Reading a nanobody interface on a CheY-like chemotaxis protein

What does a binder do with a glutamate that sits at the edge of a mostly greasy surface? That acidic side chain is the most distinctive feature of this site, which lies on a CheY-like chemotaxis protein from Rufibacter. Around it are a nearby arginine, a proline and valine loop, and a small nonpolar patch near the end of the chain. Proteins of this family typically pass signals on through phosphorylation of an aspartate.

The target reads: MRKLESILLVDDDPTSLFIAKNIVKRHQVAERIFAAHSGVEAIQLLRSACGKGQDSIICPTLVMVDVRMPDMDGFQFVEAMRALTAPIVPVVAMLSSHDYDRDKKKAKHLGIEAFLQKPLTGESFREFLLSAGLTSGIK

The binder is a nanobody, numbered here sequentially along its chain. The starting design reads: EVQLVESGGGLVQPGGSLRLSCAASGGTLSIYTMGWFRQAPGKEREFVAAIDRRGGAAAYADSVKGRFTISADNSKNTAYLQMNSLKPEDTAVYYCAKLLGRLSADWGQGTLVTVSS

Modelled complex:
């Protein structure tokens, strides 16, 4: 079992991003943790990180993204990210402050690996990692 | 947890063809990206091909491009590797795996492909 190369956290709310970053850091599951405050910023980072050449090792294995963001929402971001990285795309967990059935249905239709409620907790993060088979570095 | 079972390996002459199958079952997480890898004796396991079942996008190692084709049957949770124009250097144990980003997980047992006169 191997530690993840990197995790990308995408959320326009600084408080949510801080909480998620601390949860992820505490679990020591990744070599690197990147944060982006918008879908557009996240796509720019992915273009750099997931390009060909020697920097390919920093391409995120896991992306955790807020559903609701200005300009480019979480769903639009996932579509753009997958077009950029296919067929070997990052695993996606979406984070939502709301429990809307329409969002859950859309995530399922798009084959998004997980849909989690905000705020992220240690328990919900551990449960996700186990169900996704991302257990390296977790006890 | 996901279980992967490879089949279709065997002995084939150079220039021949084989079709490998990788059937997936079990687990609570859907399998969207599947890959084939191979390992020749004394060598490291190397990437052969991958497919993202959501959109059907595929990628191949340069050494097999144009000769091998990866496909999937989503109704059967099965990926296939059609291997044409086989060469002795294709001799290896072929493994199927679930891909989680760039991580490989839930490896199968492997199926031996031998290309020999």

All structures and binding effects below are reasonable guesses from computer modelling; none is a measurement.

In the starting model, the binder's Arg54, in CDR2, forms a salt bridge with the target's Glu113, although the target's Arg82 lies close by with the same charge. The binder's Leu29 and Tyr32, in CDR1, also rest against Glu113. Ala50, Ala57 and Ala59 of CDR2 line up along the target's Pro87 and Ile88, while Leu100 of CDR3 covers the target's Val91 and Leu134. This is the first working design, and each candidate is compared with the best one so far.

The first candidate combines p.Ala57Leu in CDR2 with p.Leu99Phe in CDR3. Does more nonpolar bulk suit this surface?
Result: this pair is predicted to be very harmful, and the working design stays. Ala57 sits against the target's Pro87, and Leu99 only grazes Ile88. With the changes, the model finds no placement it trusts, so no new contacts can be read. Crowding from the added bulk is a possible reason.

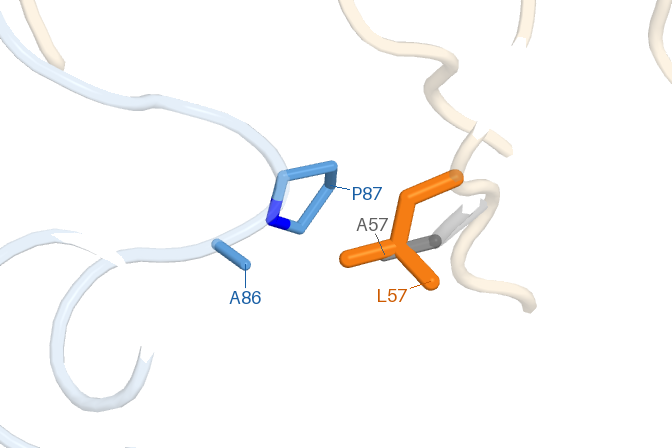
p.Ala57Leu near the target's Ala86 and Pro87, with the old side chain in gray, the new one in orange and the target's residues in blue. Only one of the repeated predictions is pictured each time, with dashes for its possible hydrogen bonds; the text follows the consensus of the predictions, so the two can differ.

Next come p.Ala57Tyr in CDR2 and p.Arg102Val in CDR3. What does an aromatic ring at one position do, alongside the loss of a charge at the other?
Result: computed binding goes down a long way, so the working design is kept. The Arg102 side chain hydrogen-bonds to the backbone of the target's Ser56 and lies against Ser56 and Cys59. Valine cannot make that polar bond, which may contribute, but the candidate has no reliable pose and the two changes cannot be separated.

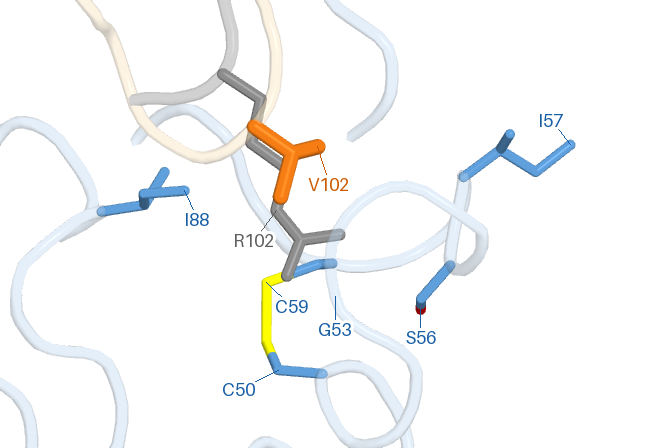
p.Arg102Val near the target's Ser56, Cys59 and Ile88.

In CDR1, a candidate pairs p.Tyr32His with p.Thr33Tyr. Can the ring move one position along?
Result: it scores far below the working design in the prediction, which remains unchanged. Tyr32 packs against the target's Gly111 and Glu113, while Thr33 lightly meets Pro87 and Val89. The new pose is uncertain. One inference is that a bulky tyrosine fits poorly where a small threonine was.

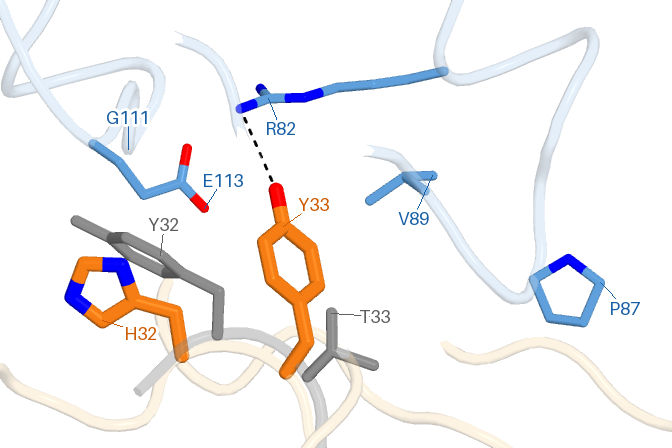
p.Tyr32His and p.Thr33Tyr near the target's Pro87, Val89, Gly111 and Glu113.

What if two arginines go at once, through p.Arg54Asn in CDR2 and p.Arg102Gly in CDR3?
Result: the pair is predicted to impair binding severely, and the working design stands. Arg54 has its salt bridge to the target's Glu113 and a side-chain hydrogen bond to the backbone of Gly111; Arg102 holds the backbone of Ser56. Neither asparagine nor glycine carries a charge, so losing the salt bridge is a likely part of the cost, though no dependable pose shows it.

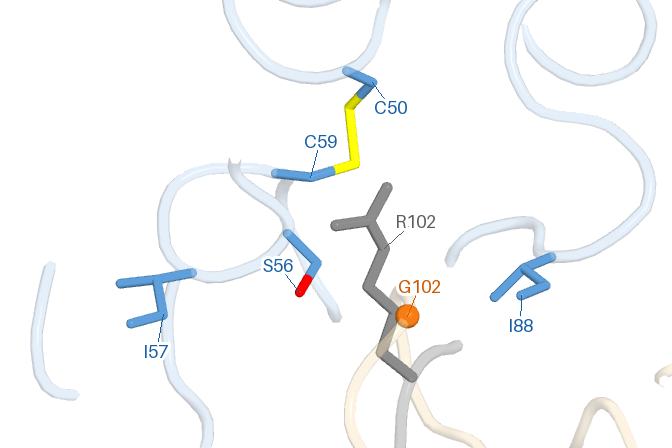
p.Arg102Gly near the target's Ser56, Cys59 and Ile88.

Now p.Leu29Phe in CDR1 is joined by p.Ser104Pro in CDR3. How does a ring fare at position 29?
Result: this candidate scores above the working design in the prediction and replaces it. Leu29 already touches the target's Glu113, Ser131 and Ala132; Phe29 keeps these and adds Phe128. Pro104 merely brushes Arg2. Elsewhere, the binder's Lys98 side chain gains a hydrogen bond to the backbone of Ala132, and Leu103 now leans on Arg2. The larger aromatic surface plausibly helps, but the proline's share is unknown.

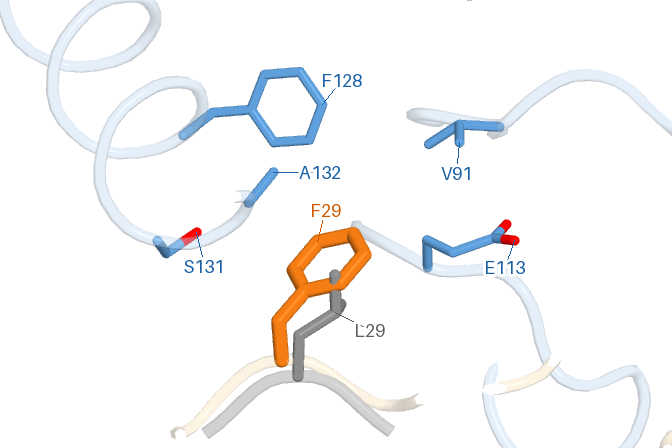
p.Leu29Phe near the target's Glu113, Phe128, Ser131 and Ala132.

Can nonpolar side chains be resized, with p.Ala57Val in CDR2 and p.Leu100Val in CDR3?
Result: the answer is expected to hurt badly, and the Phe29 design carries on. Leu100 covers the target's Val91 and Leu134, and Ala57 meets Pro87. Valine is smaller than leucine and may fill less of the space at position 100, but the model offers no firm pose to confirm this.

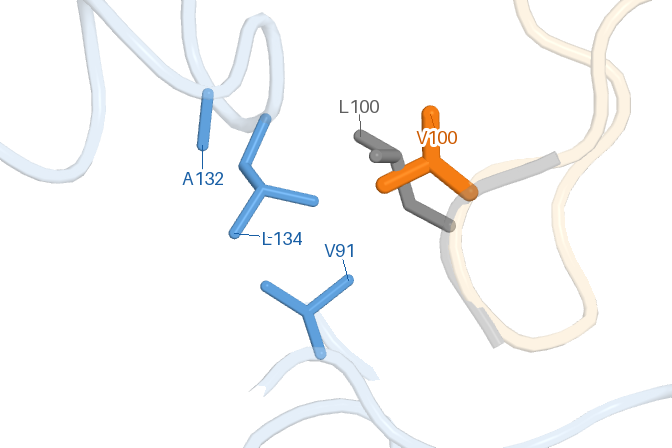
p.Leu100Val near the target's Val91, Ala132 and Leu134.

A triple candidate brings p.Phe29Tyr in CDR1 with p.Leu100Arg and p.Gly101Phe in CDR3. Will a hydroxyl, a charge and a large ring be accepted?
Result: computed binding goes down steeply, and nothing is carried forward. Leu100 lies on the target's nonpolar Val91 and Leu134, while Gly101 runs lightly past Thr61 and the Ile88 to Val91 stretch. A charged arginine is a poor match for that greasy patch, a reasonable inference given that no clear pose emerges.

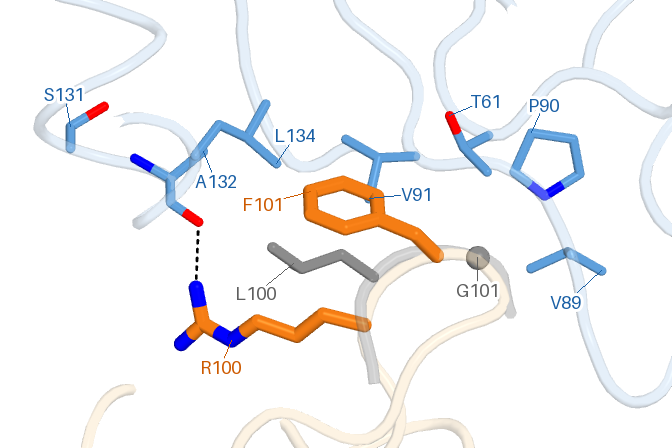
p.Leu100Arg and p.Gly101Phe near the target's Val89, Val91, Ala132 and Leu134.

Consider p.Tyr32Leu, p.Arg54Leu and p.Ala105Gln, one change in each CDR. Could leucines serve beside the glutamate?
Result: the trio is predicted to be strongly harmful, leaving the working design in place. Tyr32 and Arg54 both meet the target's Gly111 and Glu113, and Ala105 just reaches Arg2. Leucine cannot pair with the glutamate's charge, which probably matters, yet the pose is too uncertain to divide the blame.

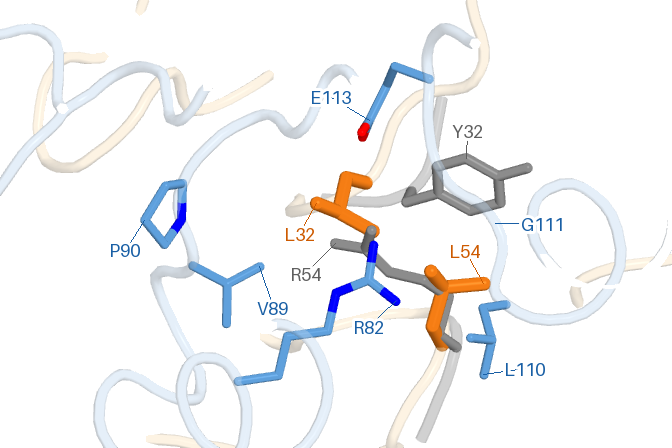
p.Tyr32Leu and p.Arg54Leu near the target's Arg82, Gly111 and Glu113.

How much do very small changes matter? This candidate has p.Ala57Ser in CDR2 and p.Gly101Ala in CDR3.
Result: a great deal, it seems, for it scores far below the working design in the prediction. Ala57 sits on the target's Pro87, and Gly101 passes close to Thr61 and Val89. Even a methyl group might crowd the glycine's position, but with no trustworthy pose the contacts do not settle the matter.

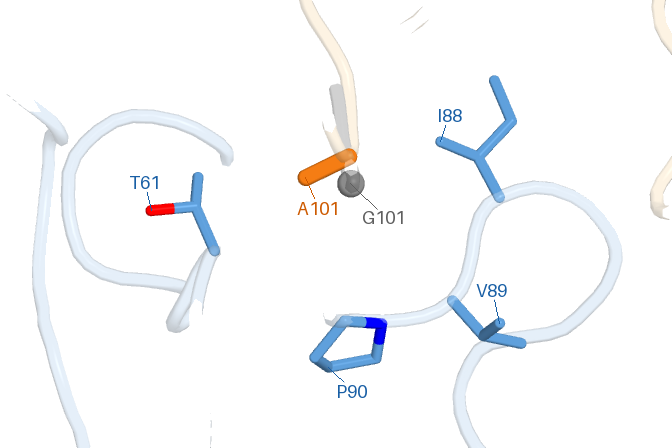
p.Gly101Ala near the target's Thr61, Ile88, Val89 and Pro90.

Three changes follow: p.Ala59Thr in CDR2, with p.Leu100Ile and p.Leu103Pro in CDR3. Is isoleucine a fair stand-in for leucine?
Result: the set is predicted to impair binding heavily, and the working design does not move. Ala59 meets the target's Pro87, Leu100 covers Val91 and Leu134, and Leu103 rests on Arg2. Isoleucine is as greasy as leucine, so polarity cannot explain a loss there; proline's rigidity at 103 is one suspect. No solid pose is available.

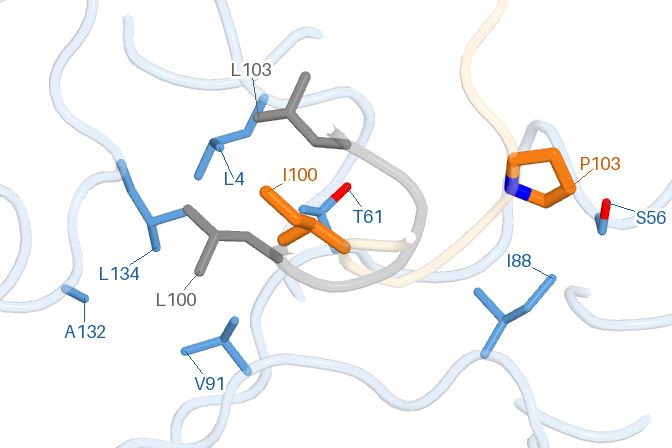
p.Leu100Ile and p.Leu103Pro near the target's Val91, Leu134 and Leu4.

Would a neutral but polar side chain do at position 54? The candidate has p.Arg54Gln in CDR2 and p.Leu103Glu in CDR3.
Result: computed binding goes down by a large margin, so Arg54 and Leu103 remain. Arg54 bridges to the target's Glu113, and glutamine has no charge to do so. That may be part of the loss, although Leu103, which lies on Arg2, changes too and the pose is unresolved.

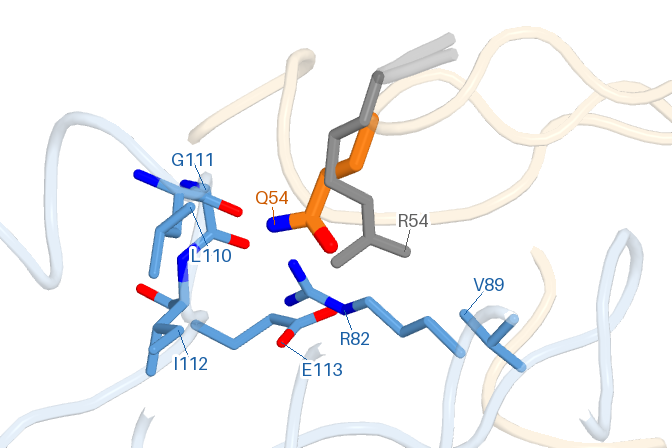
p.Arg54Gln near the target's Arg82, Gly111 and Glu113, with the variant laid onto the earlier design's pose.

Another triple spreads its changes: p.Phe29Tyr in CDR1, p.Ala50Val in CDR2 and p.Arg102Lys in CDR3. What happens when each is a close relative of the original?
Result: the candidate is predicted to be harmless, about level with the working design, which is retained. Tyr29 holds the target's Ser131 and Ala132 and meets Gly133, but gives up Glu113 and Phe128. Val50 adds Pro87 to Ile88. Lys102 loses the packing on Ser56 and Ile88 but hydrogen-bonds through its side chain to the backbone of Ser56. Gains and losses may simply balance.

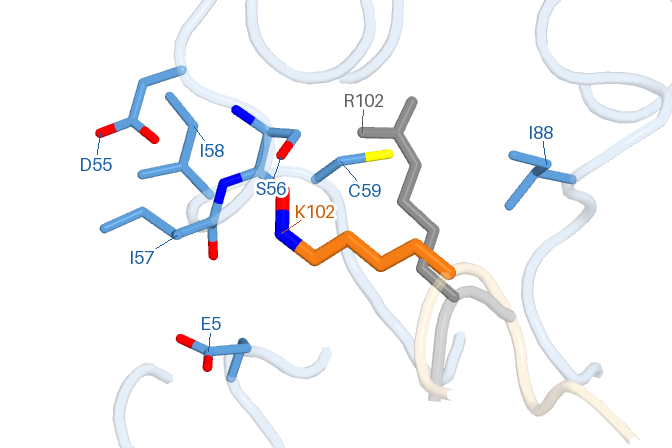
p.Arg102Lys near the target's Ser56, Cys59 and Ile88.

Here p.Tyr32Asn in CDR1 meets p.Arg54Leu in CDR2. Can the glutamate's neighbours on the binder both change?
Result: this is expected to hurt a great deal, and the working design survives. Tyr32 and Arg54 both pack on the target's Gly111, and Arg54 pairs with Glu113. The candidate gives up an aromatic ring and a positive charge together, a plausible cause, though no convincing pose is found.

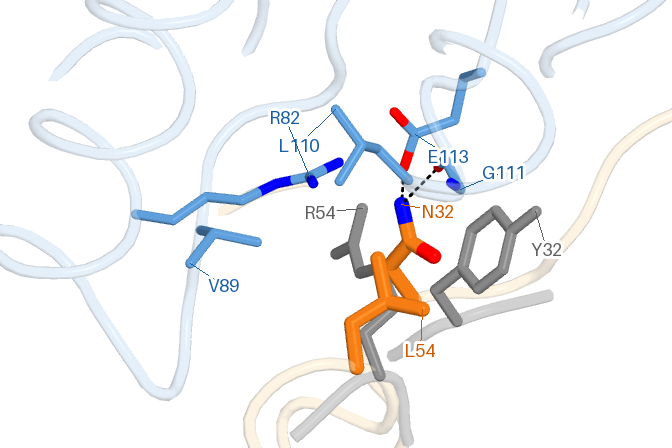
p.Tyr32Asn and p.Arg54Leu near the target's Arg82, Gly111 and Glu113.

Next, p.Ser30Asn in CDR1 is paired with p.Ala105Val in CDR3. Does it matter that position 30 has no steady contact with the target?
Result: the pair is predicted to improve binding and becomes the working design. Asn30 still makes no steady contact. Val105 goes from grazing the target's Arg2 alone to lightly touching Ala132, Gly133 and Leu134 as well. The slightly larger nonpolar side chain may account for the gain, but asparagine's part is not isolated.

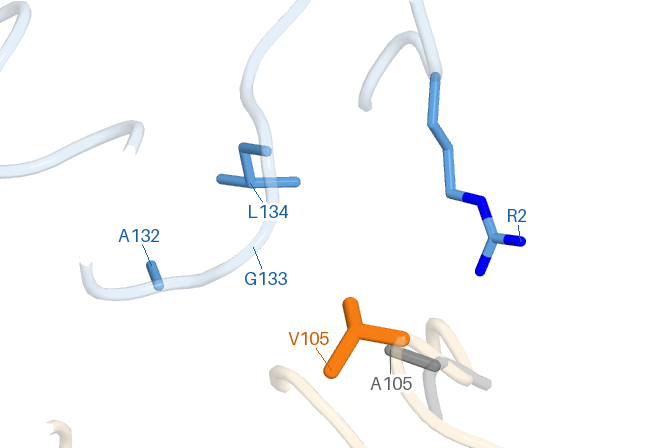
p.Ala105Val near the target's Arg2, Ala132, Gly133 and Leu134.

What of a candidate with p.Phe29Ile in CDR1, and p.Leu100Phe and p.Gly101Gln in CDR3?
Result: it scores far below the working design in the prediction and is set aside. Phe29 touches the target's Phe128 and its neighbours, Leu100 covers Val91 and Leu134, and Gly101 skims Ile88, Val89 and Val91. Extra bulk at 100 and 101 may be too much for the space, but the pose is unclear and the three changes stay tangled.

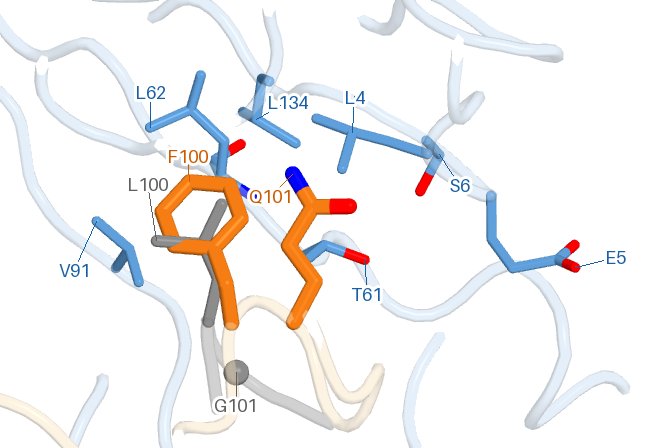
p.Leu100Phe and p.Gly101Gln near the target's Thr61, Val91 and Leu134, with the variant laid onto the earlier design's pose.

Suppose position 29 returns to leucine, p.Phe29Leu, while p.Thr33Gln changes its CDR1 neighbour. Is the ring still needed?
Result: computed binding goes down sharply, and Phe29 and Thr33 are kept. This time the pose is readable. Leu29 keeps the target's Ser131 and Ala132 but loses Glu113 and Phe128. Gln33 swaps packing on Ile88 for a side-chain hydrogen bond to the backbone of Val89, and the binder's Thr28 gains one to the backbone of Ser131. The lost aromatic surface may outweigh these new bonds, yet the contacts do not fully explain so large a drop.

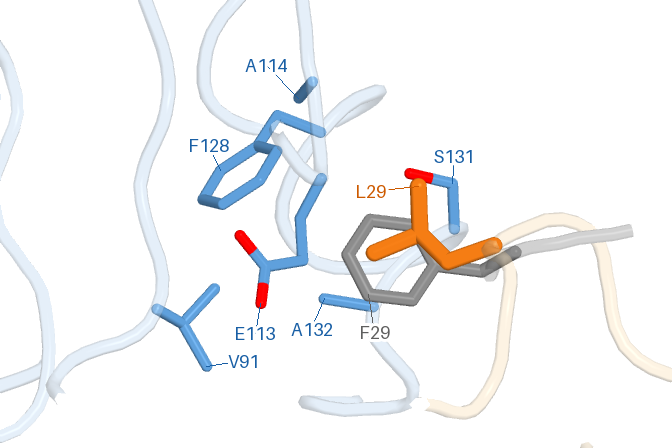
p.Phe29Leu near the target's Glu113, Phe128, Ser131 and Ala132.

A further candidate joins p.Gly55Ser and p.Ala57Met in CDR2 with p.Arg102Lys in CDR3. How does a long, flexible side chain behave against the proline?
Result: the combination is predicted to be helpful and is adopted as the working design. Met57 keeps the target's Pro87 and adds Ala86. Ser55 makes no steady contact, and Lys102 only skims Ile88, which Arg102 had packed against. Methionine's greater nonpolar reach is the likeliest contributor, though it is not tested alone.

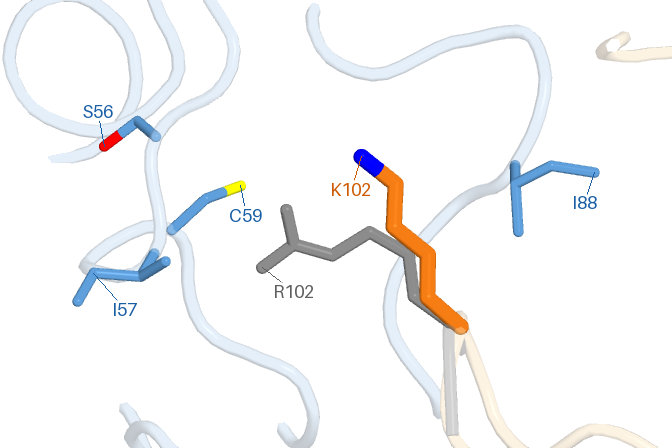
p.Arg102Lys near the target's Ser56, Cys59 and Ile88.

That last candidate is the overall best, predicted to be far better than the start, with moderate confidence in its interface. It carries p.Leu29Phe, p.Ser30Asn, p.Gly55Ser, p.Ala57Met, p.Arg102Lys, p.Ser104Pro and p.Ala105Val. The final design reads: EVQLVESGGGLVQPGGSLRLSCAASGGTFNIYTMGWFRQAPGKEREFVAAIDRRSGMAAYADSVKGRFTISADNSKNTAYLQMNSLKPEDTAVYYCAKLLGKLPVDWGQGTLVTVSS

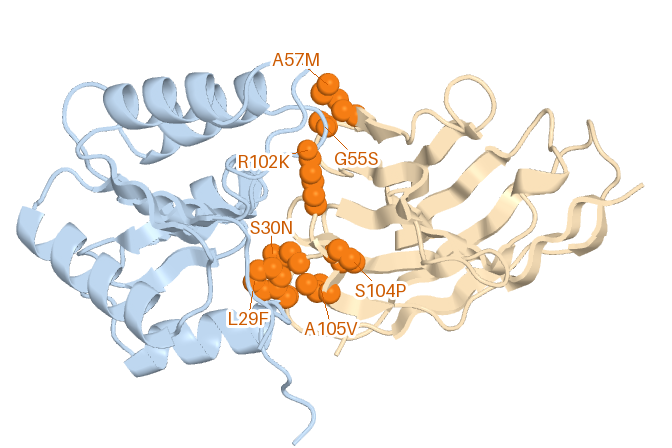
The whole final complex, with the target in pale blue, the binder in pale orange and the side chains that differ from the start as orange spheres.

So what does this target want from a binder? The predictions favor a positive charge at binder position 54, facing the target's Glu113: every candidate that replaces Arg54 with a neutral residue falls far behind, though always with a partner change. Tyr32 beside it follows the same pattern.

At position 29 they favor an aromatic ring against the target's Phe128, Ser131 and Ala132. Phenylalanine serves well, and tyrosine holds level in one combination. At position 100, leucine suits the nonpolar patch of Val91, Ala132 and Leu134; valine, isoleucine, phenylalanine and arginine all appear only in losing combinations. Position 105 seems to welcome a small nonpolar valine, whose backbone hydrogen-bonds to Arg2 in the final model.

Position 57 is subtler. Methionine appears in a winning set, while leucine, tyrosine, valine and serine appear in losing ones, so greasiness alone is no guarantee. Position 102 tolerates lysine in place of arginine, whereas valine and glycine appear only in losses.

What is best avoided is removing the charge at 54, adding any side chain at Gly101, or enlarging Thr33. Since no change is ever tested alone, each of these remains a lead to check singly, not a settled rule.